# Fitting an antibody to a Vibrio STAS domain

A helical glutamine, its amide able both to donate and to accept hydrogen bonds, sat among alanines and leucines in the modelled site on a STAS domain-containing protein from Vibrio. The binder was an antibody Fv. All structures and binding outcomes here were computed, not measured.

Target sequence: MDCLLPESLDISTVLDTTTQYQHWLTQASTLHINASEVVRVDAAGIQALTALFLTAKRNQIEVQLINPTNLLLEGISTLGLKEQFEKSNSVGE

Starting binder: VH: EVQLVQSGAEVKKPGESLKISCKGSGYNFEFYLIGWVRQMPGKGLEWMGIIAPLVGVARYSPSFQGQVTISADKSITTAYLQWSSLKASDTAMYYCARIYVKEYGEFDLLWGQGTLVTVSS VL: DIVMTQTPLSSPVTLGQPASISCRSSQSLLNSDGNSLLSWLQQRPGQPPRLLIYEASKRASGVPDRFSGSGAGTDFTLKISRVEAEDVGVYYCMQHLQLPFTFGGGTKVEIK

A model of the two together, with the target as the first chain:
Amino acid sequence: MDCLLPESLDISTVLDTTTQYQHWLTQASTLHINASEVVRVDAAGIQALTALFLTAKRNQIEVQLINPTNLLLEGISTLGLKEQFEKSNSVGE
Amino acid sequence: EVQLVQSGAEVKKPGESLKISCKGSGYNFEFYLIGWVRQMPGKGLEWMGIIAPLVGVARYSPSFQGQVTISADKSITTAYLQWSSLKASDTAMYYCARIYVKEYGEFDLLWGQGTLVTVSS
Amino acid sequence: DIVMTQTPLSSPVTLGQPASISCRSSQSLLNSDGNSLLSWLQQRPGQPPRLLIYEASKRASGVPDRFSGSGAGTDFTLKISRVEAEDVGVYYCMQHLQLPFTFGGGTKVEIK
Repeated sequence: MDCLLPESLDISTVLDTTTQYQHWLTQASTLHINASEVVRVDAAGIQALTALFLTAKRNQIEVQLINPTNLLLEGISTLGLKEQFEKSNSVGE
Repeated sequence: EVQLVQSGAEVKKPGESLKISCKGSGYNFEFYLIGWVRQMPGKGLEWMGIIAPLVGVARYSPSFQGQVTISADKSITTAYLQWSSLKASDTAMYYCARIYVKEYGEFDLLWGQGTLVTVSS
Repeated sequence: DIVMTQTPLSSPVTLGQPASISCRSSQSLLNSDGNSLLSWLQQRPGQPPRLLIYEASKRASGVPDRFSGSGAGTDFTLKISRVEAEDVGVYYCMQHLQLPFTFGGGTKVEIK
């Protein structure tokens, strides 16, 4: 299932995106999270996206981050959350 | 109002355990990072580590890795710093800080009042 | 780890005179948008730290305009145009480009 992220992942959008993430988790066993349009991020948005990935893994849903922007990758790295988005450690994804 | 309130001062002996707290109020606690900063008597500030409370992931500065545990309970809007076995060299002021980081450059810090920890025989 | 080096260690200043504090990082603090992720903090005696400047030059809310920051990349300066009695304390630069976040060693501003 292809899921497009909005341009902003930040405190102003985080409640709406969290609701959307919960909906996606009910719809498919594989989620392709397209981040090609993400140009504004903050710690709230990145945490919420991380929570989507952790919840997907916990519920045996395959999840992948597709086409992330440099700003998103830098934000994930700055917060020390990079491991939460990596494929295939022993836990699976 | 937006504030961080830390637990009170502690006097402990070497080898004892300790868990100090930082309670956030007036904002959506889980969406902001919490960091812990040490200030040894007469010394500068040192980042100990940070936690992302929504996901419960903590990251530590190398000199503090394995020395302390940083945790958060978002249901009671509280972050924690804990030691399993205190040393005299842990005598310091400990601050929590709410960290707001945006990749397009915005940054903010809100500080707790500090918790003085004294470890002596 | 990014090492932050501050000079001077102590800056005794006559009231109403300027103070200037330098900070150098061991590597560039520029992000991919060209912003320098450098902040300045003030710690008054017996108080927690307070954010003064972020993004090298932007004043935090409620900070007087006598505080100004400049620089980019690796070399940064905090200036106090006219030092007042309440400006006594220790000033720290801090980077948040990468973990672990790191502070400079601090500069004590005091009235002579």

Numbering is sequential along each chain. H: and L: mark the antibody's heavy and light chains, and unprefixed residues, such as that glutamine, Gln47, belong to the target. The starting binder was the first running best.

## 1. Positions H:33 and H:104

Asparagine in place of H:Leu33, with glycine in place of H:Tyr104, scored far below the running best. The leucine had rested against Leu79, while the tyrosine only grazed Arg40. No reliable pose emerged, so lost hydrophobic packing was only a plausible cause.

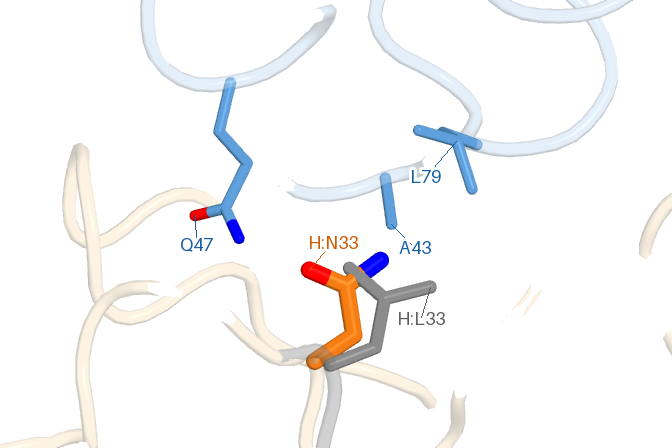
Asparagine (orange) in place of H:Leu33 (gray), overlaid on the earlier pose, with target Gln47 and Leu79 (blue). Only one of the repeated predictions is pictured each time, with dashes for its possible hydrogen bonds; the description keeps to bonds found in a majority of the models.

## 2. Positions H:31 and H:54

Asparagine in place of H:Phe31 and valine in place of H:Leu54 were predicted to weaken binding greatly. The phenylalanine had covered Ile11, Val14, Leu15 and Ala44, and the leucine had met Gln47 and Ala48. Smaller side chains probably covered these surfaces poorly, though their placement was uncertain.

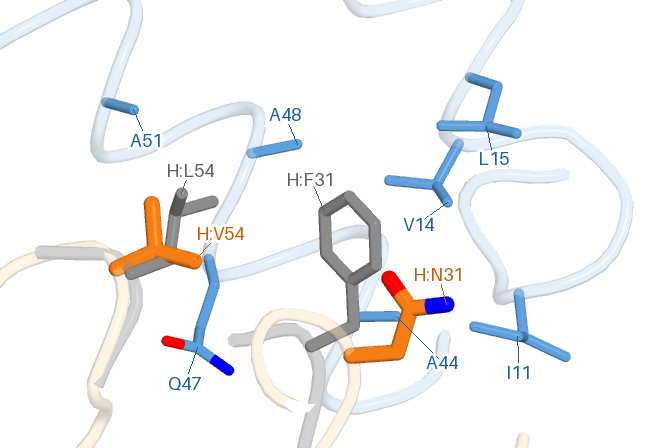
H:Asn31 and H:Val54 overlaid on the earlier pose, with Ile11, Val14, Ala44 and Gln47.

## 3. Positions H:103 and H:104

With lysine in place of H:Glu103 and asparagine in place of H:Tyr104, the candidate ranked worse. The glutamate's backbone had hydrogen-bonded to that of Val41. Without a dependable pose, the fate of that bond was unknown.

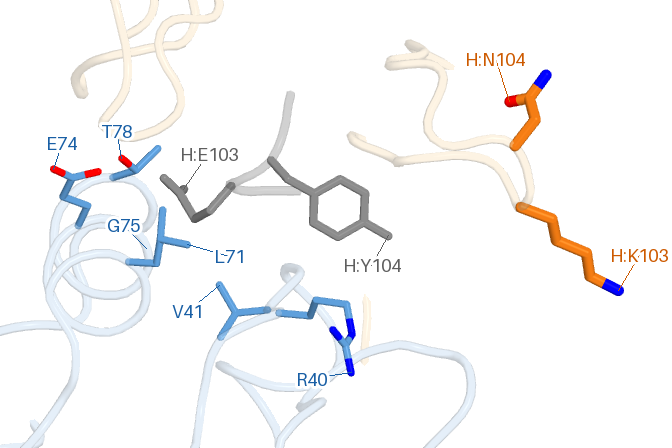
H:Lys103 and H:Asn104 overlaid on the earlier pose, with Arg40, Val41 and Glu74.

## 4. Position L:32

Glycine in place of L:Ser32 was predicted to be very harmful. Serine had hydrogen-bonded to Glu74 through both backbone and side chain. The new pose was uncertain, but glycine lacks the hydroxyl and may also have loosened the loop.

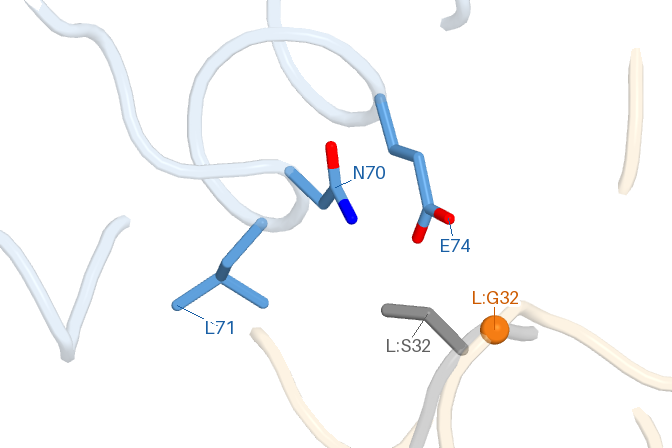
Glycine in place of L:Ser32, with Asn70, Leu71 and Glu74.

## 5. Positions H:52 and H:54

Lysine in place of H:Ala52 and isoleucine in place of H:Leu54 ranked far worse. Both original CDR-H2 residues had pressed against Gln47. The complex could not be modelled reliably, but a long, charged lysine may have crowded the glutamine.

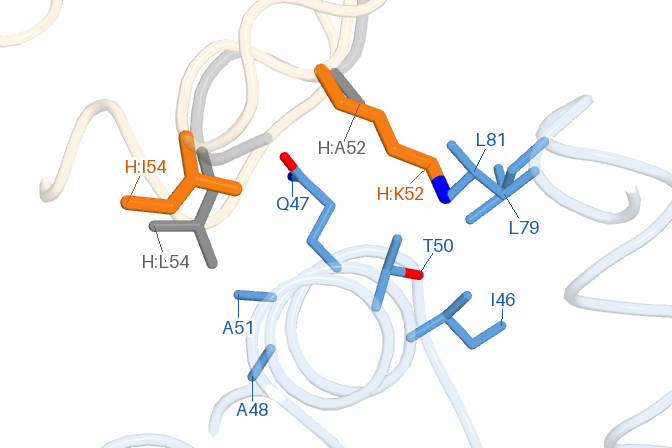
H:Lys52 and H:Ile54 overlaid on the earlier pose, with Gln47, Ala48 and Leu81.

## 6. Positions H:30 and L:32

Serine in place of H:Glu30, with glycine in place of L:Ser32, was far inferior by the score. The glutamate's backbone had bonded to Gln47, and the new contacts were uncertain. Because the glycine alone had been so costly, this said little about H:30.

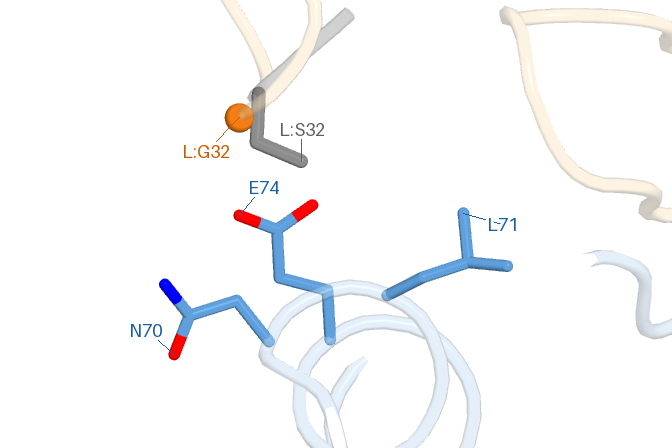
The L:Gly32 mutation, with Asn70, Leu71 and Glu74.

## 7. Positions H:32 and H:52

Valine in place of H:Tyr32 and serine in place of H:Ala52 scored far below the running best. The tyrosine had leaned on Ile11 and the alanine on Gln47. Lost reach or added polarity could have been responsible, but no trustworthy pose emerged.

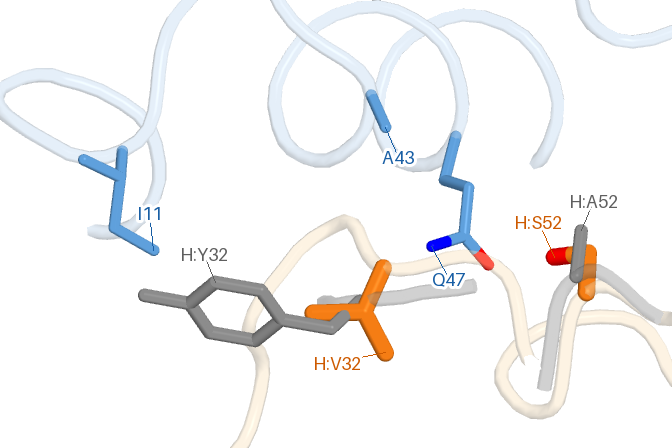
H:Val32 and H:Ser52 overlaid on the earlier pose, with Ile11, Ala43 and Gln47.

## 8. Positions H:31 and H:101

Tyrosine in place of H:Phe31 and histidine in place of H:Val101 ranked better, and both entered the running best. Tyrosine kept the packing against Ile11, Val14 and Ala44 and the backbone bond to Ala44, but lost the Leu15 and Gln47 contacts. Histidine retained valine's backbone bond to Ala43 and also reached Thr78.

Elsewhere, H:Arg59 gained a salt bridge with Glu83, and H:Glu103 met Leu71. These additions may have outweighed the losses, though neither mutation could be credited alone.

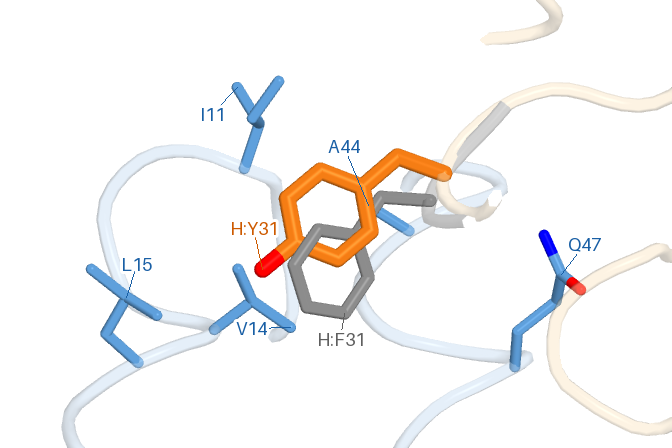
Tyrosine in place of H:Phe31, with Ile11, Val14, Leu15 and Ala44.

## 9. Positions H:55 and L:101

Leucine in place of H:Val55 and asparagine in place of L:Phe101 were predicted to weaken binding sharply. The valine had nestled among Thr50, Ala51 and Leu54, and the phenylalanine against Thr78. With the pose unresolved, crowding at the first site and lost packing at the second remained guesses.

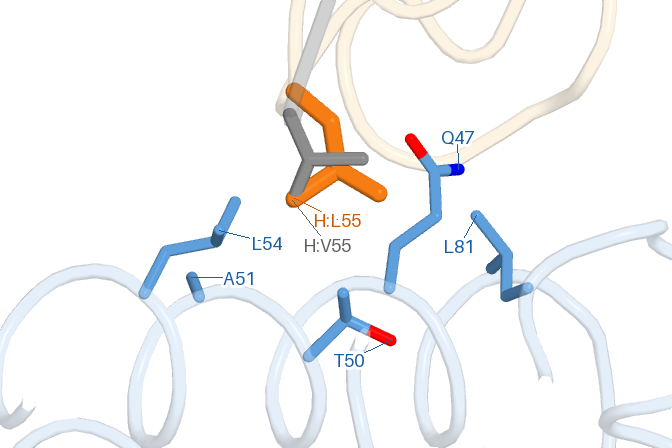
Leucine in place of H:Val55, with Thr50, Ala51 and Leu54.

## 10. Positions H:55 and H:103

The candidate with tyrosine in place of H:Val55 and lysine in place of H:Glu103 ranked far worse. The glutamate had lain near the similarly charged Glu74, so lysine might have seemed attractive. Either its length or tyrosine's bulk at valine's site could have interfered; the model gave no firm placement.

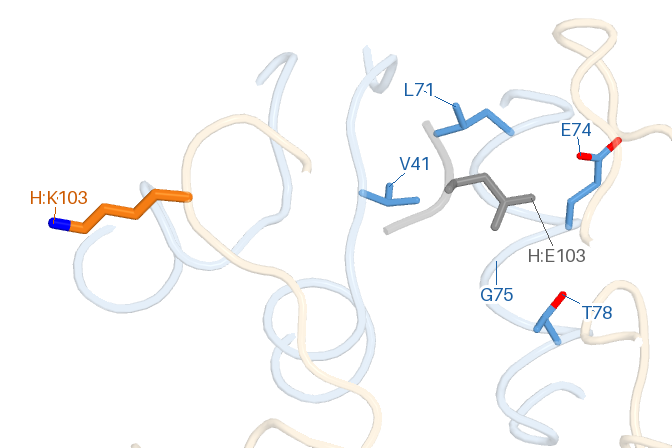
H:Lys103 overlaid on the earlier pose, with Val41, Leu71 and Glu74.

## 11. Positions H:53 and H:55

Asparagine in place of H:Pro53 and phenylalanine in place of H:Val55 were predicted to be very harmful. Proline had only brushed Gln47 but may have shaped the loop. The pose was again uncertain. Every larger residue at H:55 had now fared badly, suggesting limited room, although each came with another mutation.

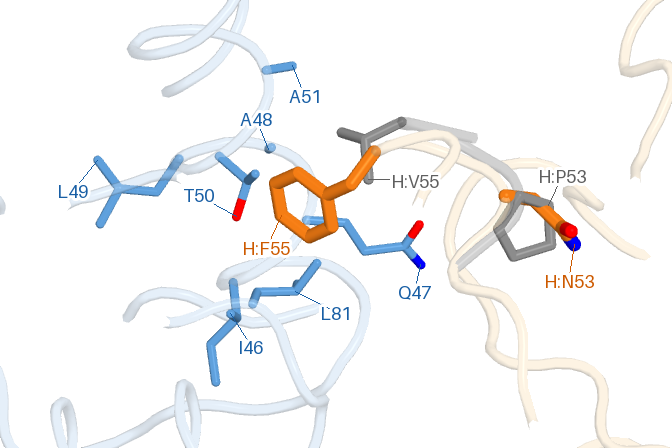
H:Asn53 and H:Phe55 overlaid on the earlier pose, with Gln47, Thr50 and Ala51.

## 12. Positions H:52 and H:54

Arginine in place of H:Ala52 and methionine in place of H:Leu54 scored far below the running best. No credible pose showed what became of the packing on Gln47 and Ala48. Like lysine, arginine was probably too large for alanine's space.

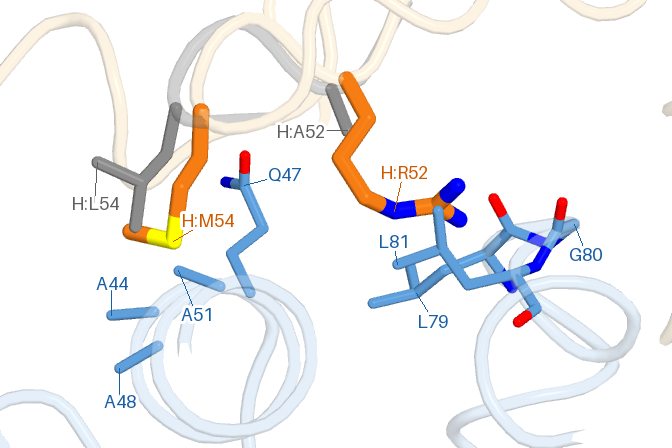
H:Arg52 and H:Met54 overlaid on the earlier pose, with Gln47, Ala48 and Leu79.

## 13. Positions H:103 and L:33

Serine in place of H:Glu103 and glutamine in place of L:Asp33 were predicted to strengthen binding, and both were carried forward. Serine kept the backbone pairing with Val41, added a side-chain hydrogen bond to that backbone, and removed the negative charge beside Glu74. Glutamine settled against Leu71, which aspartate had hardly reached.

H:Val55 gained a backbone bond to Gln47, while H:Leu54 lost contact with Ala48 and H:Tyr100 with Asp42. Less repulsion and a closer fit plausibly explained the pair's advantage.

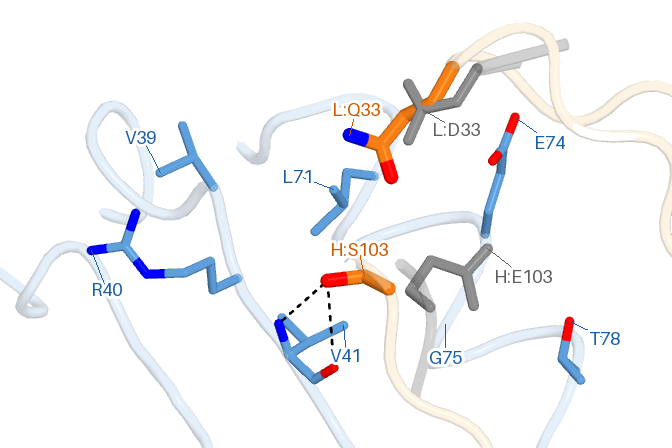
The H:Ser103 and L:Gln33 mutations, with Val41, Leu71 and Glu74.

## 14. Positions H:52 and H:54

Glutamine in place of both H:Ala52 and H:Leu54 was far inferior by the score. The originals had packed around Gln47, and the replacements could not be placed with confidence. Both were neutral, so positive charge was apparently not the only way to upset this region.

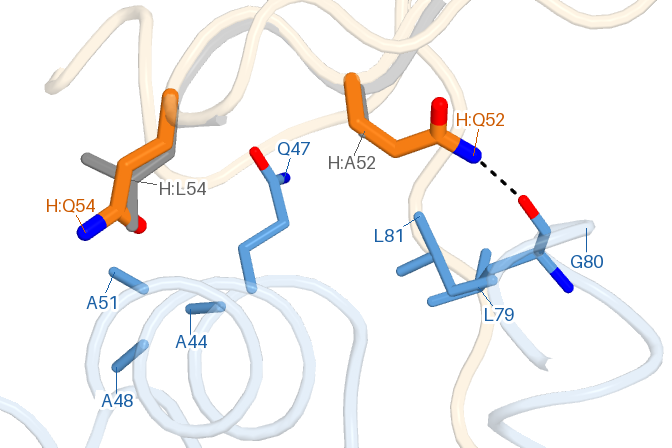
The H:Gln52 and H:Gln54 mutations, with Gln47, Ala48 and Leu81.

## 15. Positions H:31 and L:36

Phenylalanine in place of H:Tyr31, with asparagine in place of L:Ser36, ranked worse. Phenylalanine made the same contacts as tyrosine, and neither residue at L:36 touched the target consistently. Elsewhere, H:Tyr32 lost its Ile11 packing and H:Val55 its bond to Gln47. Contacts at the mutated positions did not explain the decline.

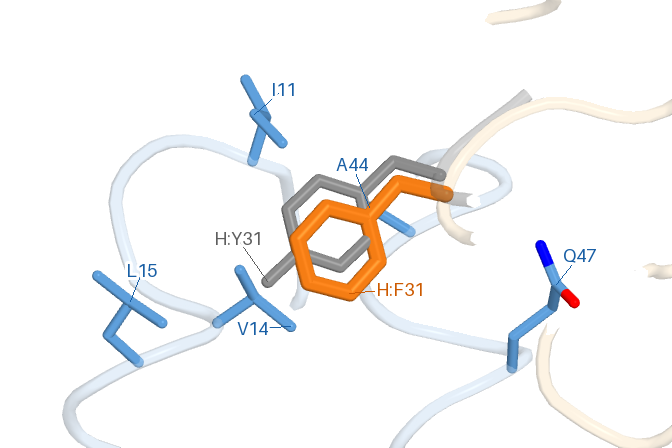
Phenylalanine in place of H:Tyr31, with Ile11, Val14 and Ala44.

## 16. Position L:101

Tryptophan in place of L:Phe101 was predicted to be harmless, scoring about level, and was not kept. Either ring lay against Thr78. Contacts gained elsewhere with Gln47, Asp42 and Ala43 may have balanced the loss of H:Tyr32's packing on Ile11 and H:Val55's bond to Gln47.

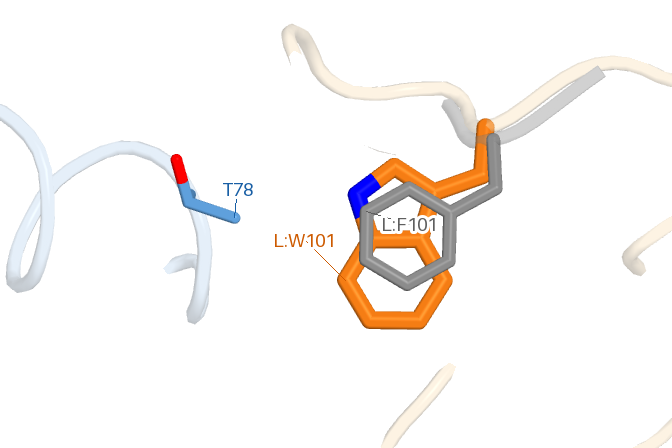
Tryptophan in place of L:Phe101, with Thr78.

## 17. Position H:102

Glycine in place of H:Lys102 scored far above the running best and was kept. Both residues merely skimmed Val41 and Asp42, so direct contacts did not explain the gain. Glycine may have let CDR-H3 adopt a more comfortable backbone shape.

Elsewhere, H:Tyr32 traded its Ile11 packing for a backbone bond to Gln47, H:Tyr100 met Ile11, and H:Leu54 reached Ala51. Hydrogen bonds from H:Val55 to Gln47 and from H:Tyr104 to Asp10 disappeared.

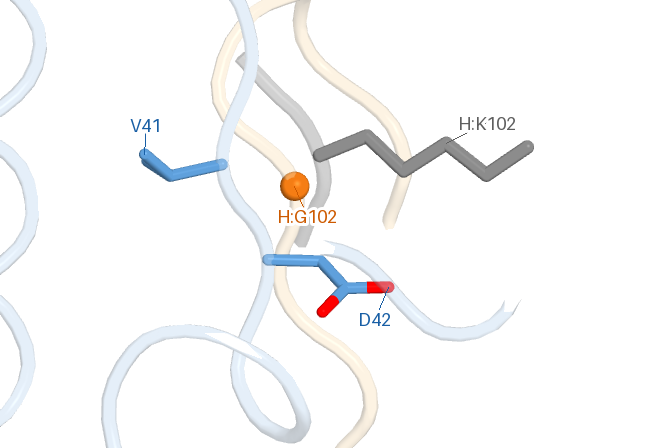
Glycine in place of H:Lys102, with Val41 and Asp42.

## What the predictions favored

Candidate 17 was the best overall and ranked far better than the start. It carried H:Tyr31, H:His101, H:Gly102, H:Ser103 and L:Gln33, and its interface was modelled with confidence.

Final binder: VH: EVQLVQSGAEVKKPGESLKISCKGSGYNFEYYLIGWVRQMPGKGLEWMGIIAPLVGVARYSPSFQGQVTISADKSITTAYLQWSSLKASDTAMYYCARIYHGSYGEFDLLWGQGTLVTVSS VL: DIVMTQTPLSSPVTLGQPASISCRSSQSLLNSQGNSLLSWLQQRPGQPPRLLIYEASKRASGVPDRFSGSGAGTDFTLKISRVEAEDVGVYYCMQHLQLPFTFGGGTKVEIK

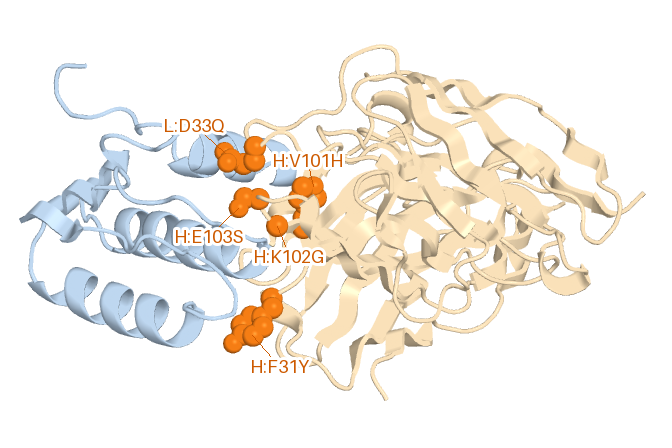
The final complex, with the target pale blue, the binder pale orange and side chains that differ from the start as orange spheres.

The predictions favored surrounding Gln47 with backbone hydrogen bonds from H:30, H:32 and H:54 and nonpolar packing from H:Leu33, H:Ala52 and H:Leu54, with a compact H:Val55 further along the helix. They also favored an aromatic ring at H:31 over Ile11 and Val14, either phenylalanine or tryptophan at L:101, and serine at L:32 for Glu74.

In CDR-H3, the preferred design bonded to the target backbone through H:His101 and a small, neutral H:Ser103, with glycine between them. The clearest thing to avoid was glycine at L:32. Paired mutations also argued, less directly, against bulk at H:52 or H:55, charge at H:103, and small polar residues in place of the hydrophobic contacts.